# Designing a minibinder against a Mesorhizobium hemerythrin-like protein

The target is a hemerythrin-like domain-containing protein from Mesorhizobium, possibly just one domain of it. The binder is a 64-residue miniprotein with two helices.

Target sequence: MSEPHDFASGSIEFGESEGGDLNEETQHGRPHSRTSAASSRRAGTEAIPGEVMKRAHREKLNLCDSLESIADALPNVDRLKCLGTAKKIVPLLRDIHGFEETVVFPAYEAQLTPAEGKLASTSRLRVEHLEDQCFASAVAETLLAIGHGNPIESPEAVGFMLRGFFEGLRRHIAFEREHVLPRIAISDAGA

Starting binder: MRRKMTLESAEKLLKFYEKQYKKIDEELAKSKDPDAEEARRRLRRWWNRIKRYLTKIIERLKRE

The predicted pose of the binder on its target:
Amino acid sequence: MSEPHDFASGSIEFGESEGGDLNEETQHGRPHSRTSAASSRRAGTEAIPGEVMKRAHREKLNLCDSLESIADALPNVDRLKCLGTAKKIVPLLRDIHGFEETVVFPAYEAQLTPAEGKLASTSRLRVEHLEDQCFASAVAETLLAIGHGNPIESPEAVGFMLRGFFEGLRRHIAFEREHVLPRIAISDAGA
Amino acid sequence: MRRKMTLESAEKLLKFYEKQYKKIDEELAKSKDPDAEEARRRLRRWWNRIKRYLTKIIERLKRE
Repeated sequence: MSEPHDFASGSIEFGESEGGDLNEETQHGRPHSRTSAASSRRAGTEAIPGEVMKRAHREKLNLCDSLESIADALPNVDRLKCLGTAKKIVPLLRDIHGFEETVVFPAYEAQLTPAEGKLASTSRLRVEHLEDQCFASAVAETLLAIGHGNPIESPEAVGFMLRGFFEGLRRHIAFEREHVLPRIAISDAGA
Repeated sequence: MRRKMTLESAEKLLKFYEKQYKKIDEELAKSKDPDAEEARRRLRRWWNRIKRYLTKIIERLKRE
């Protein structure tokens, strides 16, 4: 299976399985910066980009966990959970992707040598953001319908859709944690 | 949920993804984002793979 490294790798599993997506980090509470807590509350305040990014990843992974719980329960339905989750998806991704594209990606690119810049641009990540946001809208519509009591014609199709979406998000996050976040940590320290 | 698909589920999933593909492609076609055309190409590749996979499953199930 030679698949491109993109969100849309299709063999029912969604996404590229070549690299395995492992999140084996044990880092919780890398604490000493008060700015990351403050930045989650305020637009426009100064923030340490790497710490904001770590928080954003945690929020996206919490969303993935909620979606997985919904998928695992099908055909059983918790309507309030579906409604609550549906309302969070699009705003969360737009906020996180906007921050990453305006703050994180420029800082990451500034850390690259010219040779690295030819090979490691953020354009693929920006493309994945667009794809994820569009699929997020479809997922949110589906969950809203379920939460409002509409019957589920095909629980298998809904489960497949949900898993494709949240596994794609997990792979995207894993790539950013492995390749982008370390360079941002260097930039943060130089500031 | 198990990974087995019935004929009905495979047909519904194929129609669902075709609808989502067309909707997302229309959104990207209207986008001013400079990366939108690359996203459209990747989306089309994804749709082609899903379509091939589900069509193969449907054809097999119809022969059974």

The target site is mostly helical, spanning Ser123 to Thr142 and Glu156 to Met161, with loop residues His5 to Phe7, Glu153 and Ser154 alongside. Every structure and binding outcome here comes from computation rather than measurement.

Each candidate is built on and compared with the baseline, the best design so far. Initially that is the starting binder, which has no reliably predicted position on the target.

## R42N

Arg42, in binder helix 2, has no contacts that can be assigned. With asparagine there, predicted binding is unchanged. The binder's placement remains uncertain, and the baseline stays.

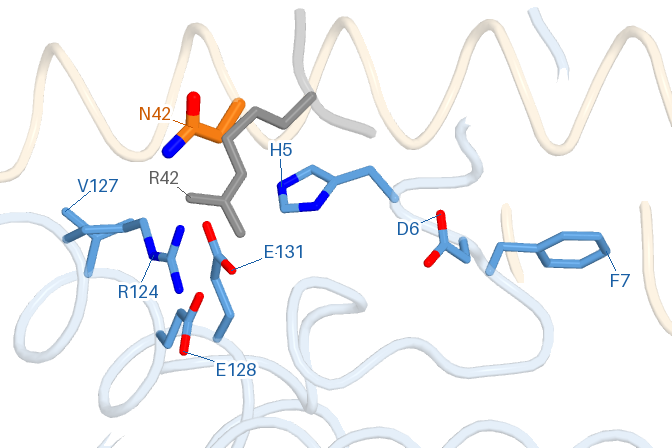
R42N near target Val127 and Glu131, with the old side chain gray, the new one orange and target residues blue. Only one of the repeated predictions is pictured each time, with dashes for its possible hydrogen bonds; a bond that most other predictions lack is treated as absent in the text.

## A36M

Binder Ala36, also in helix 2 and without known partners, becomes the longer methionine. This candidate is predicted to bind more weakly and is dropped. It has no dependable pose from which to read a cause.

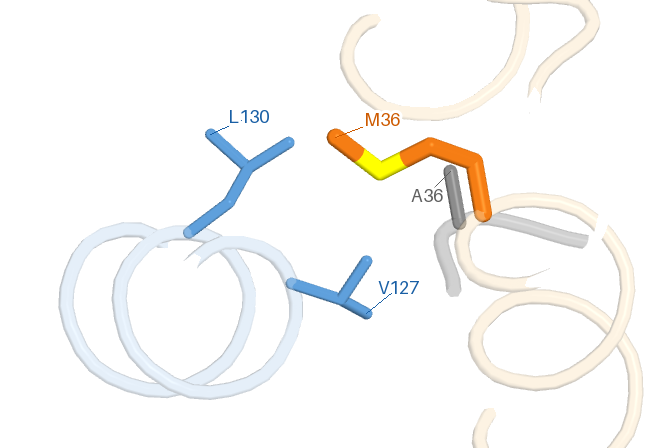
A36M near target Val127 and Leu130, with the old binder laid onto the new pose.

## F16Y/E38F/R42V/R49A

These mutations add a hydroxyl in binder helix 1 and replace three charged residues in helix 2 with nonpolar ones. The original contacts are unknown. The combination is computed to be unfavorable and is discarded. With docking still unresolved, no single mutation can be blamed.

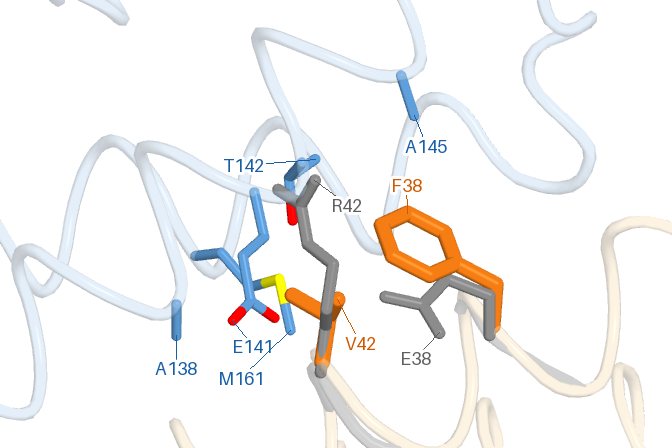
R42V and E38F with target Ala138, Glu141, Thr142 and Met161, the old binder laid onto the new pose.

## S9G/Y17H/D33H/R42E

This set alters binder Ser9 and Tyr17 in helix 1, Asp33 in the connecting loop and Arg42 in helix 2, none with established partners. Predicted binding is reduced, so the starting design remains the baseline. Again there is no trustworthy interface to interpret.

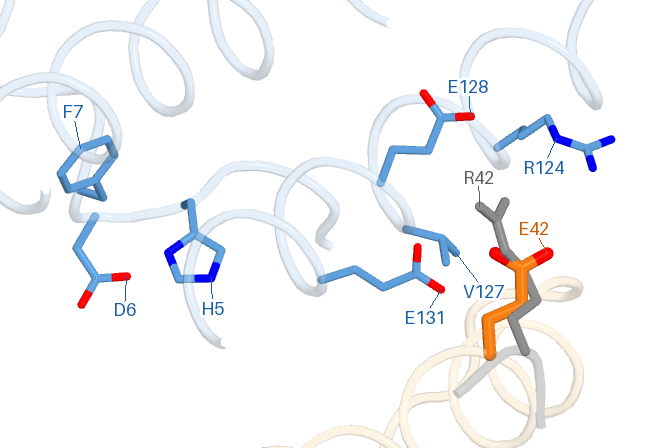
R42E near target Arg124, Val127, Glu128 and Glu131.

## L13A

Leu13 in binder helix 1, likewise without assignable contacts, is trimmed to alanine. The candidate is predicted to bind far more tightly and becomes the baseline.

The binder now has a defined pose, in which Ala13 only grazes target Ser154 and Ala157. Such light contact is unlikely to explain the gain by itself. More plausibly, leucine is too bulky here, and removing it lets helix 1 settle against the target.

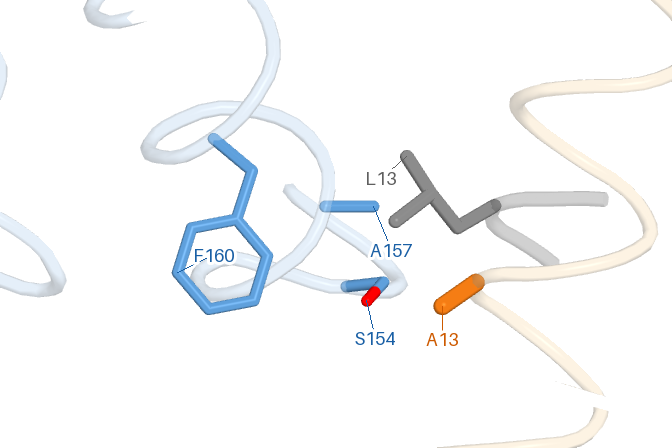
L13A beside target Ser154, Ala157 and Phe160.

## Q20L

Binder Gln20, in helix 1, rests against target Met161. Replacing it with leucine leaves predicted binding about the same. Leu20 keeps that contact and also reaches target Phe135, but the extra nonpolar contact brings no evident benefit. The baseline keeps glutamine.

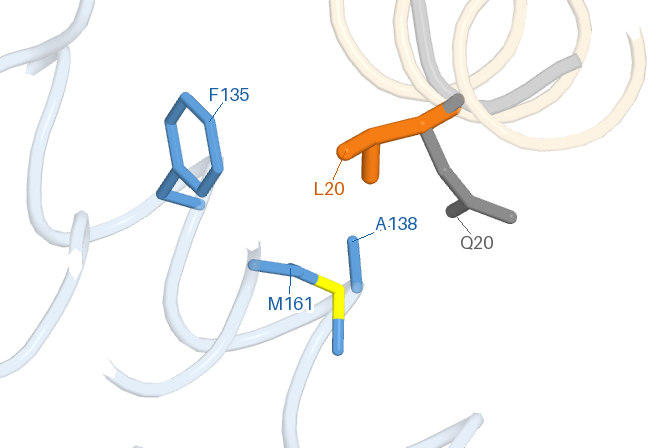
Q20L with target Phe135, Ala138 and Met161.

## R3K/E27K/K32Y/D33E

In the baseline, binder Arg3 brushes target Glu156, and Glu27 in helix 1 brushes Cys134. In the binder's connecting loop, Lys32 has no stable partner and Asp33 lies against target Leu130. The four mutations together are computed to be strongly unfavorable and are not kept.

The pose shifts and binder Lys27 meets target Ser137, while the other three positions keep much the same contacts. These small differences do not explain so large a loss.

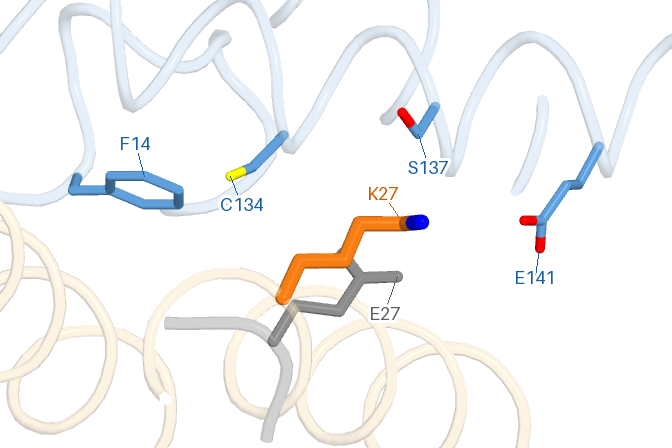
E27K near target Cys134, Ser137 and Glu141.

## E27M

Here binder Glu27, at the edge of target Cys134, is changed alone, to methionine. Predicted binding is improved, and the mutation joins the baseline.

Met27 packs against target Cys134 and Ser137. The binder also moves, bringing its Leu54 onto target Phe7. A flexible, uncharged side chain probably suits this weakly polar patch better than a carboxylate, which is costly to take out of water. The new pose may contribute too.

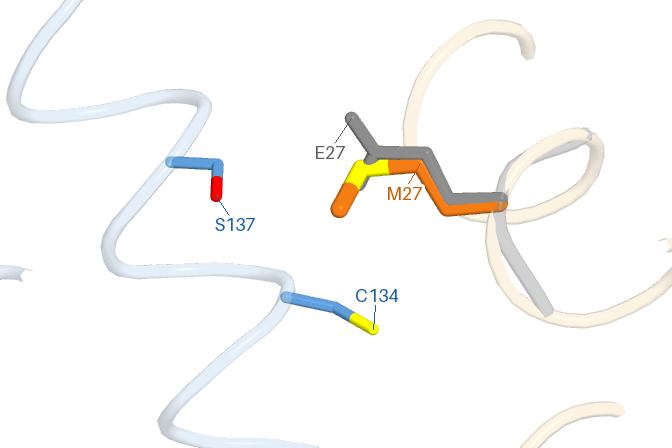
E27M with target Cys134 and Ser137, the old binder laid onto the new pose.

## K4S/I24F/M27W/A39V

Binder Lys4 has no lasting target contact. Ile24 sits on target Cys134, Phe135 and Ala138, Met27 on Cys134 and Ser137, and Ala39 on Leu130. With the first shortened and the others enlarged, predicted binding is essentially unchanged, and the baseline stands.

Binder Phe24 keeps the same partners, Trp27 covers target Leu130, Gln133 and Cys134, and Val39 adds Val127 and Glu131. In the shifted pose, however, binder Lys23 leaves target Glu141 and binder Leu54 leaves target Phe7. The gains and losses may cancel.

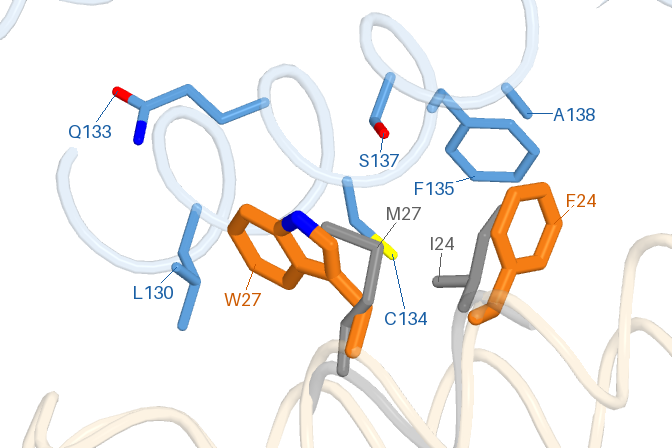
I24F and M27W with target Leu130, Gln133, Cys134, Phe135 and Ala138.

## R3Q/D35S/A36G/R42L

Binder Arg3 skims target Glu156. In binder helix 2, Asp35 contacts target Val127, Ala36 skims Leu130, and Arg42 lies along Val127 and Glu131, forming a salt bridge with the latter. The mutated design is predicted to bind much more weakly and is set aside.

Leu42 still touches target Glu131 but cannot pair with its charge, and it loses Val127. The pose shifts, parting binder Leu54 from target Phe7, although binder Arg49 gains a salt bridge to target Asp6. Losing Arg42 is a plausible cause, but Gly36 could also destabilize the helix.

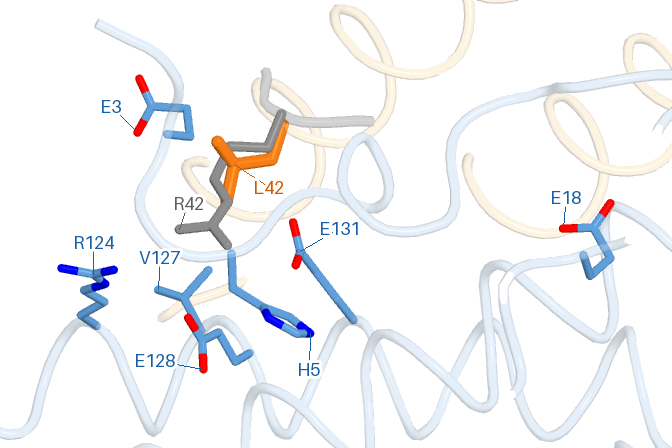
R42L near target His5, Val127 and Glu131.

## M1F/Y17L/D35N/R44K

Binder Met1 and Arg44 make no persistent target contacts, and Asp35 rests on target Val127. Binder Tyr17 packs against target Ala157, Phe160 and Met161, hydrogen bonding to the backbone of Ala157 and Met161. This set is computed to be favorable, and all four mutations are carried forward.

Binder Phe1 now lies on target Glu156, Ala157 and Phe160. Leu17 gives up the hydrogen bonds and Met161 but retains Ala157 and Phe160. Asn35 stays on Val127, and Lys44 remains off the interface. As the pose adjusts, binder Trp46 and Ile50 also reach target Phe160, while Leu54 leaves Phe7. The hydrophobic cluster around Phe160 likely outweighs the lost contacts, though no individual mutation can be credited.

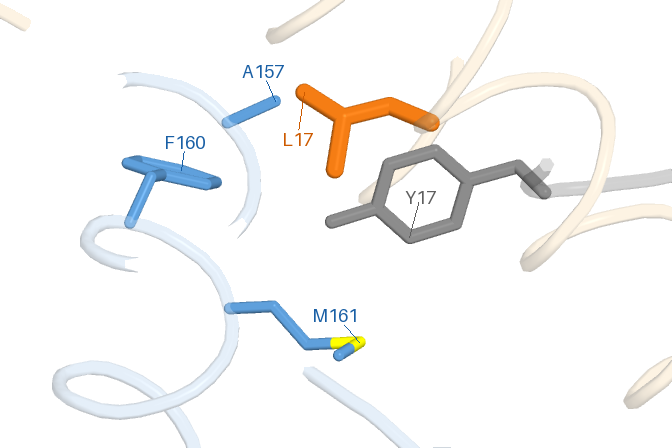
Y17L beside target Ala157, Phe160 and Met161.

## A13I/M27V/N35K/R42A

Binder Ala13 lightly touches target Ser154 and Ala157, Met27 contacts Cys134, and Asn35 contacts Val127. Binder Arg42 packs along target Val127, pairs with Glu131 and hydrogen bonds to the His5 backbone. After these mutations, predicted binding is sharply reduced, so the baseline is retained.

Binder Ile13 presses on target Glu156, Ala157 and Phe160, apparently displacing its neighbors: Phe1 loses Ala157 and Phe160, and Leu17 loses Ala157. Binder Val27 and Lys35 have no steady partners, and Ala42 merely touches Glu131. The shifted pose also puts binder Arg3 near the like-charged target Arg163. Crowding at position 13 fits the L13A result, but any of these changes could contribute.

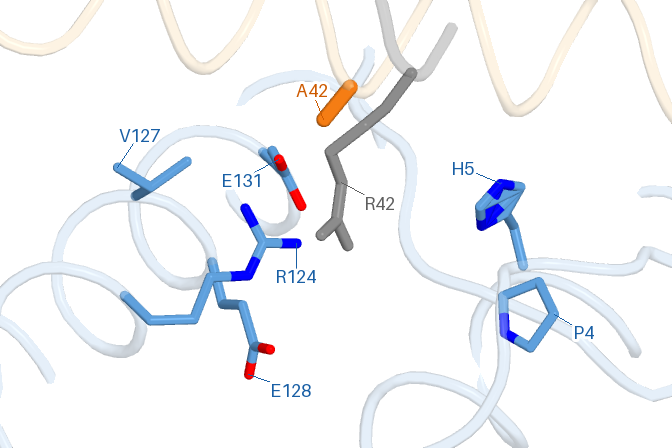
R42A near target His5, Val127 and Glu131.

## I24T

Ile24 in binder helix 1 covers target Cys134, Phe135 and Ala138. With threonine in its place, the design is predicted to bind more weakly, and isoleucine stays. Thr24 reaches only Cys134. Being smaller and more polar, it probably leaves this hydrophobic patch underfilled.

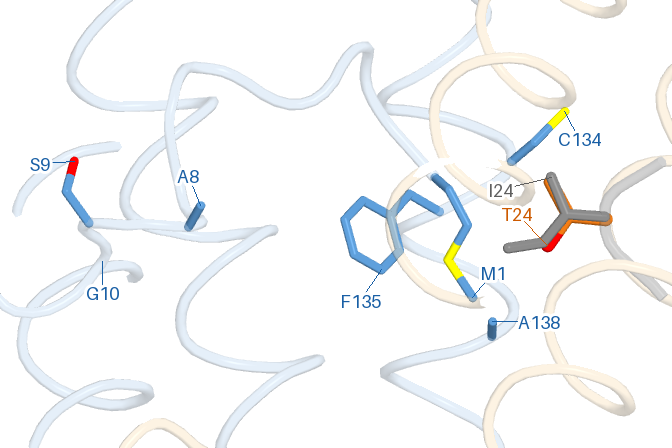
I24T with target Cys134, Phe135 and Ala138.

## K22R

Binder Lys22 lies in helix 1 without a regular target partner. Arginine makes no appreciable difference to predicted binding and is not adopted. It keeps the charge and also stays clear of the target, which fits the result.

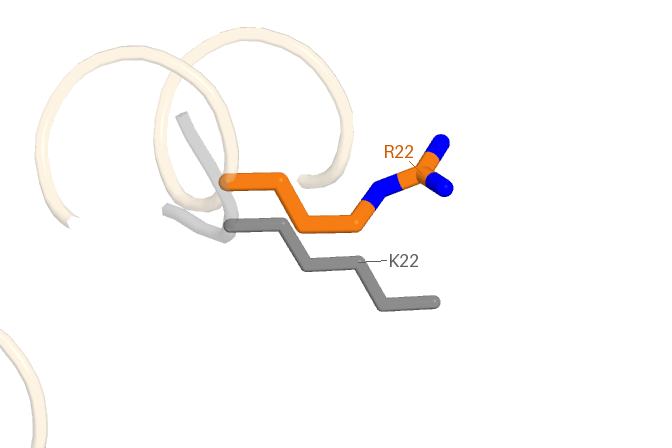
K22R, with no target residue close enough to be drawn.

## L28I

Binder Leu28, in helix 1, packs against target Leu130 and Cys134. Swapping it for its isomer leaves predicted binding effectively unchanged, so leucine remains. Ile28 has the same partners, suggesting that either shape fits. Elsewhere, binder Ala39 gains target Leu130 while binder Trp46 loses target Phe160.

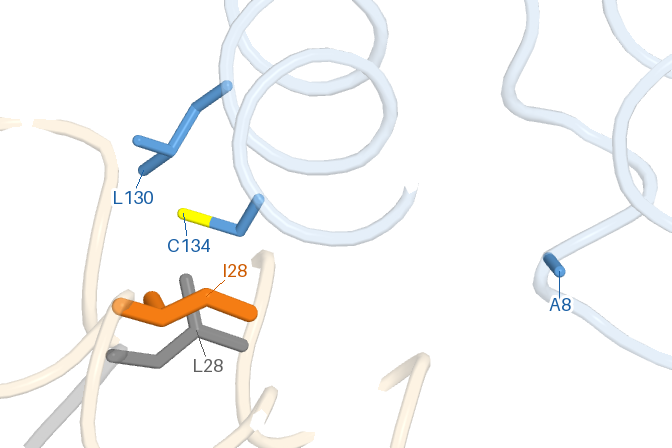
L28I beside target Leu130 and Cys134.

## What the predictions favor

The best design carries M1F/L13A/Y17L/E27M/D35N/R44K. It is predicted to bind far more tightly than the start, with a confidently modelled interface.

Final binder: FRRKMTLESAEKALKFLEKQYKKIDEMLAKSKDPNAEEARRRLKRWWNRIKRYLTKIIERLKRE

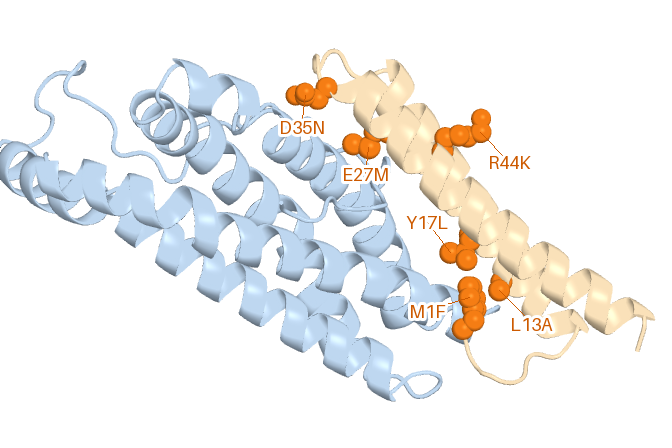
The final complex, with the target pale blue, the binder pale orange and side chains that differ from the start as orange spheres.

The predictions favor a small residue at binder position 13, facing target Ala157, surrounded by hydrophobic packing. Binder Phe1, Leu17, Trp46 and Ile50 gather around target Phe160, with Trp46 also reaching Phe7 and Phe135. Binder Phe16 covers target Thr142, Ala157, Val158 and Met161.

Around target Cys134, the favored binder residues are a sizeable hydrophobe at 24, methionine rather than glutamate at 27, and leucine or isoleucine at 28.

Charge pairs complete the modelled interface: binder Lys23 with target Glu141, and binder Arg42 with target Glu131. Arg42 looks worth keeping, although in a docked binder it is only ever replaced alongside other mutations.

The changes to avoid in the binder are bulk at 13, a small polar residue at 24 and, less certainly, charge at 27 or loss of the arginine at 42. Extra nonpolar contact alone does not guarantee tighter predicted binding.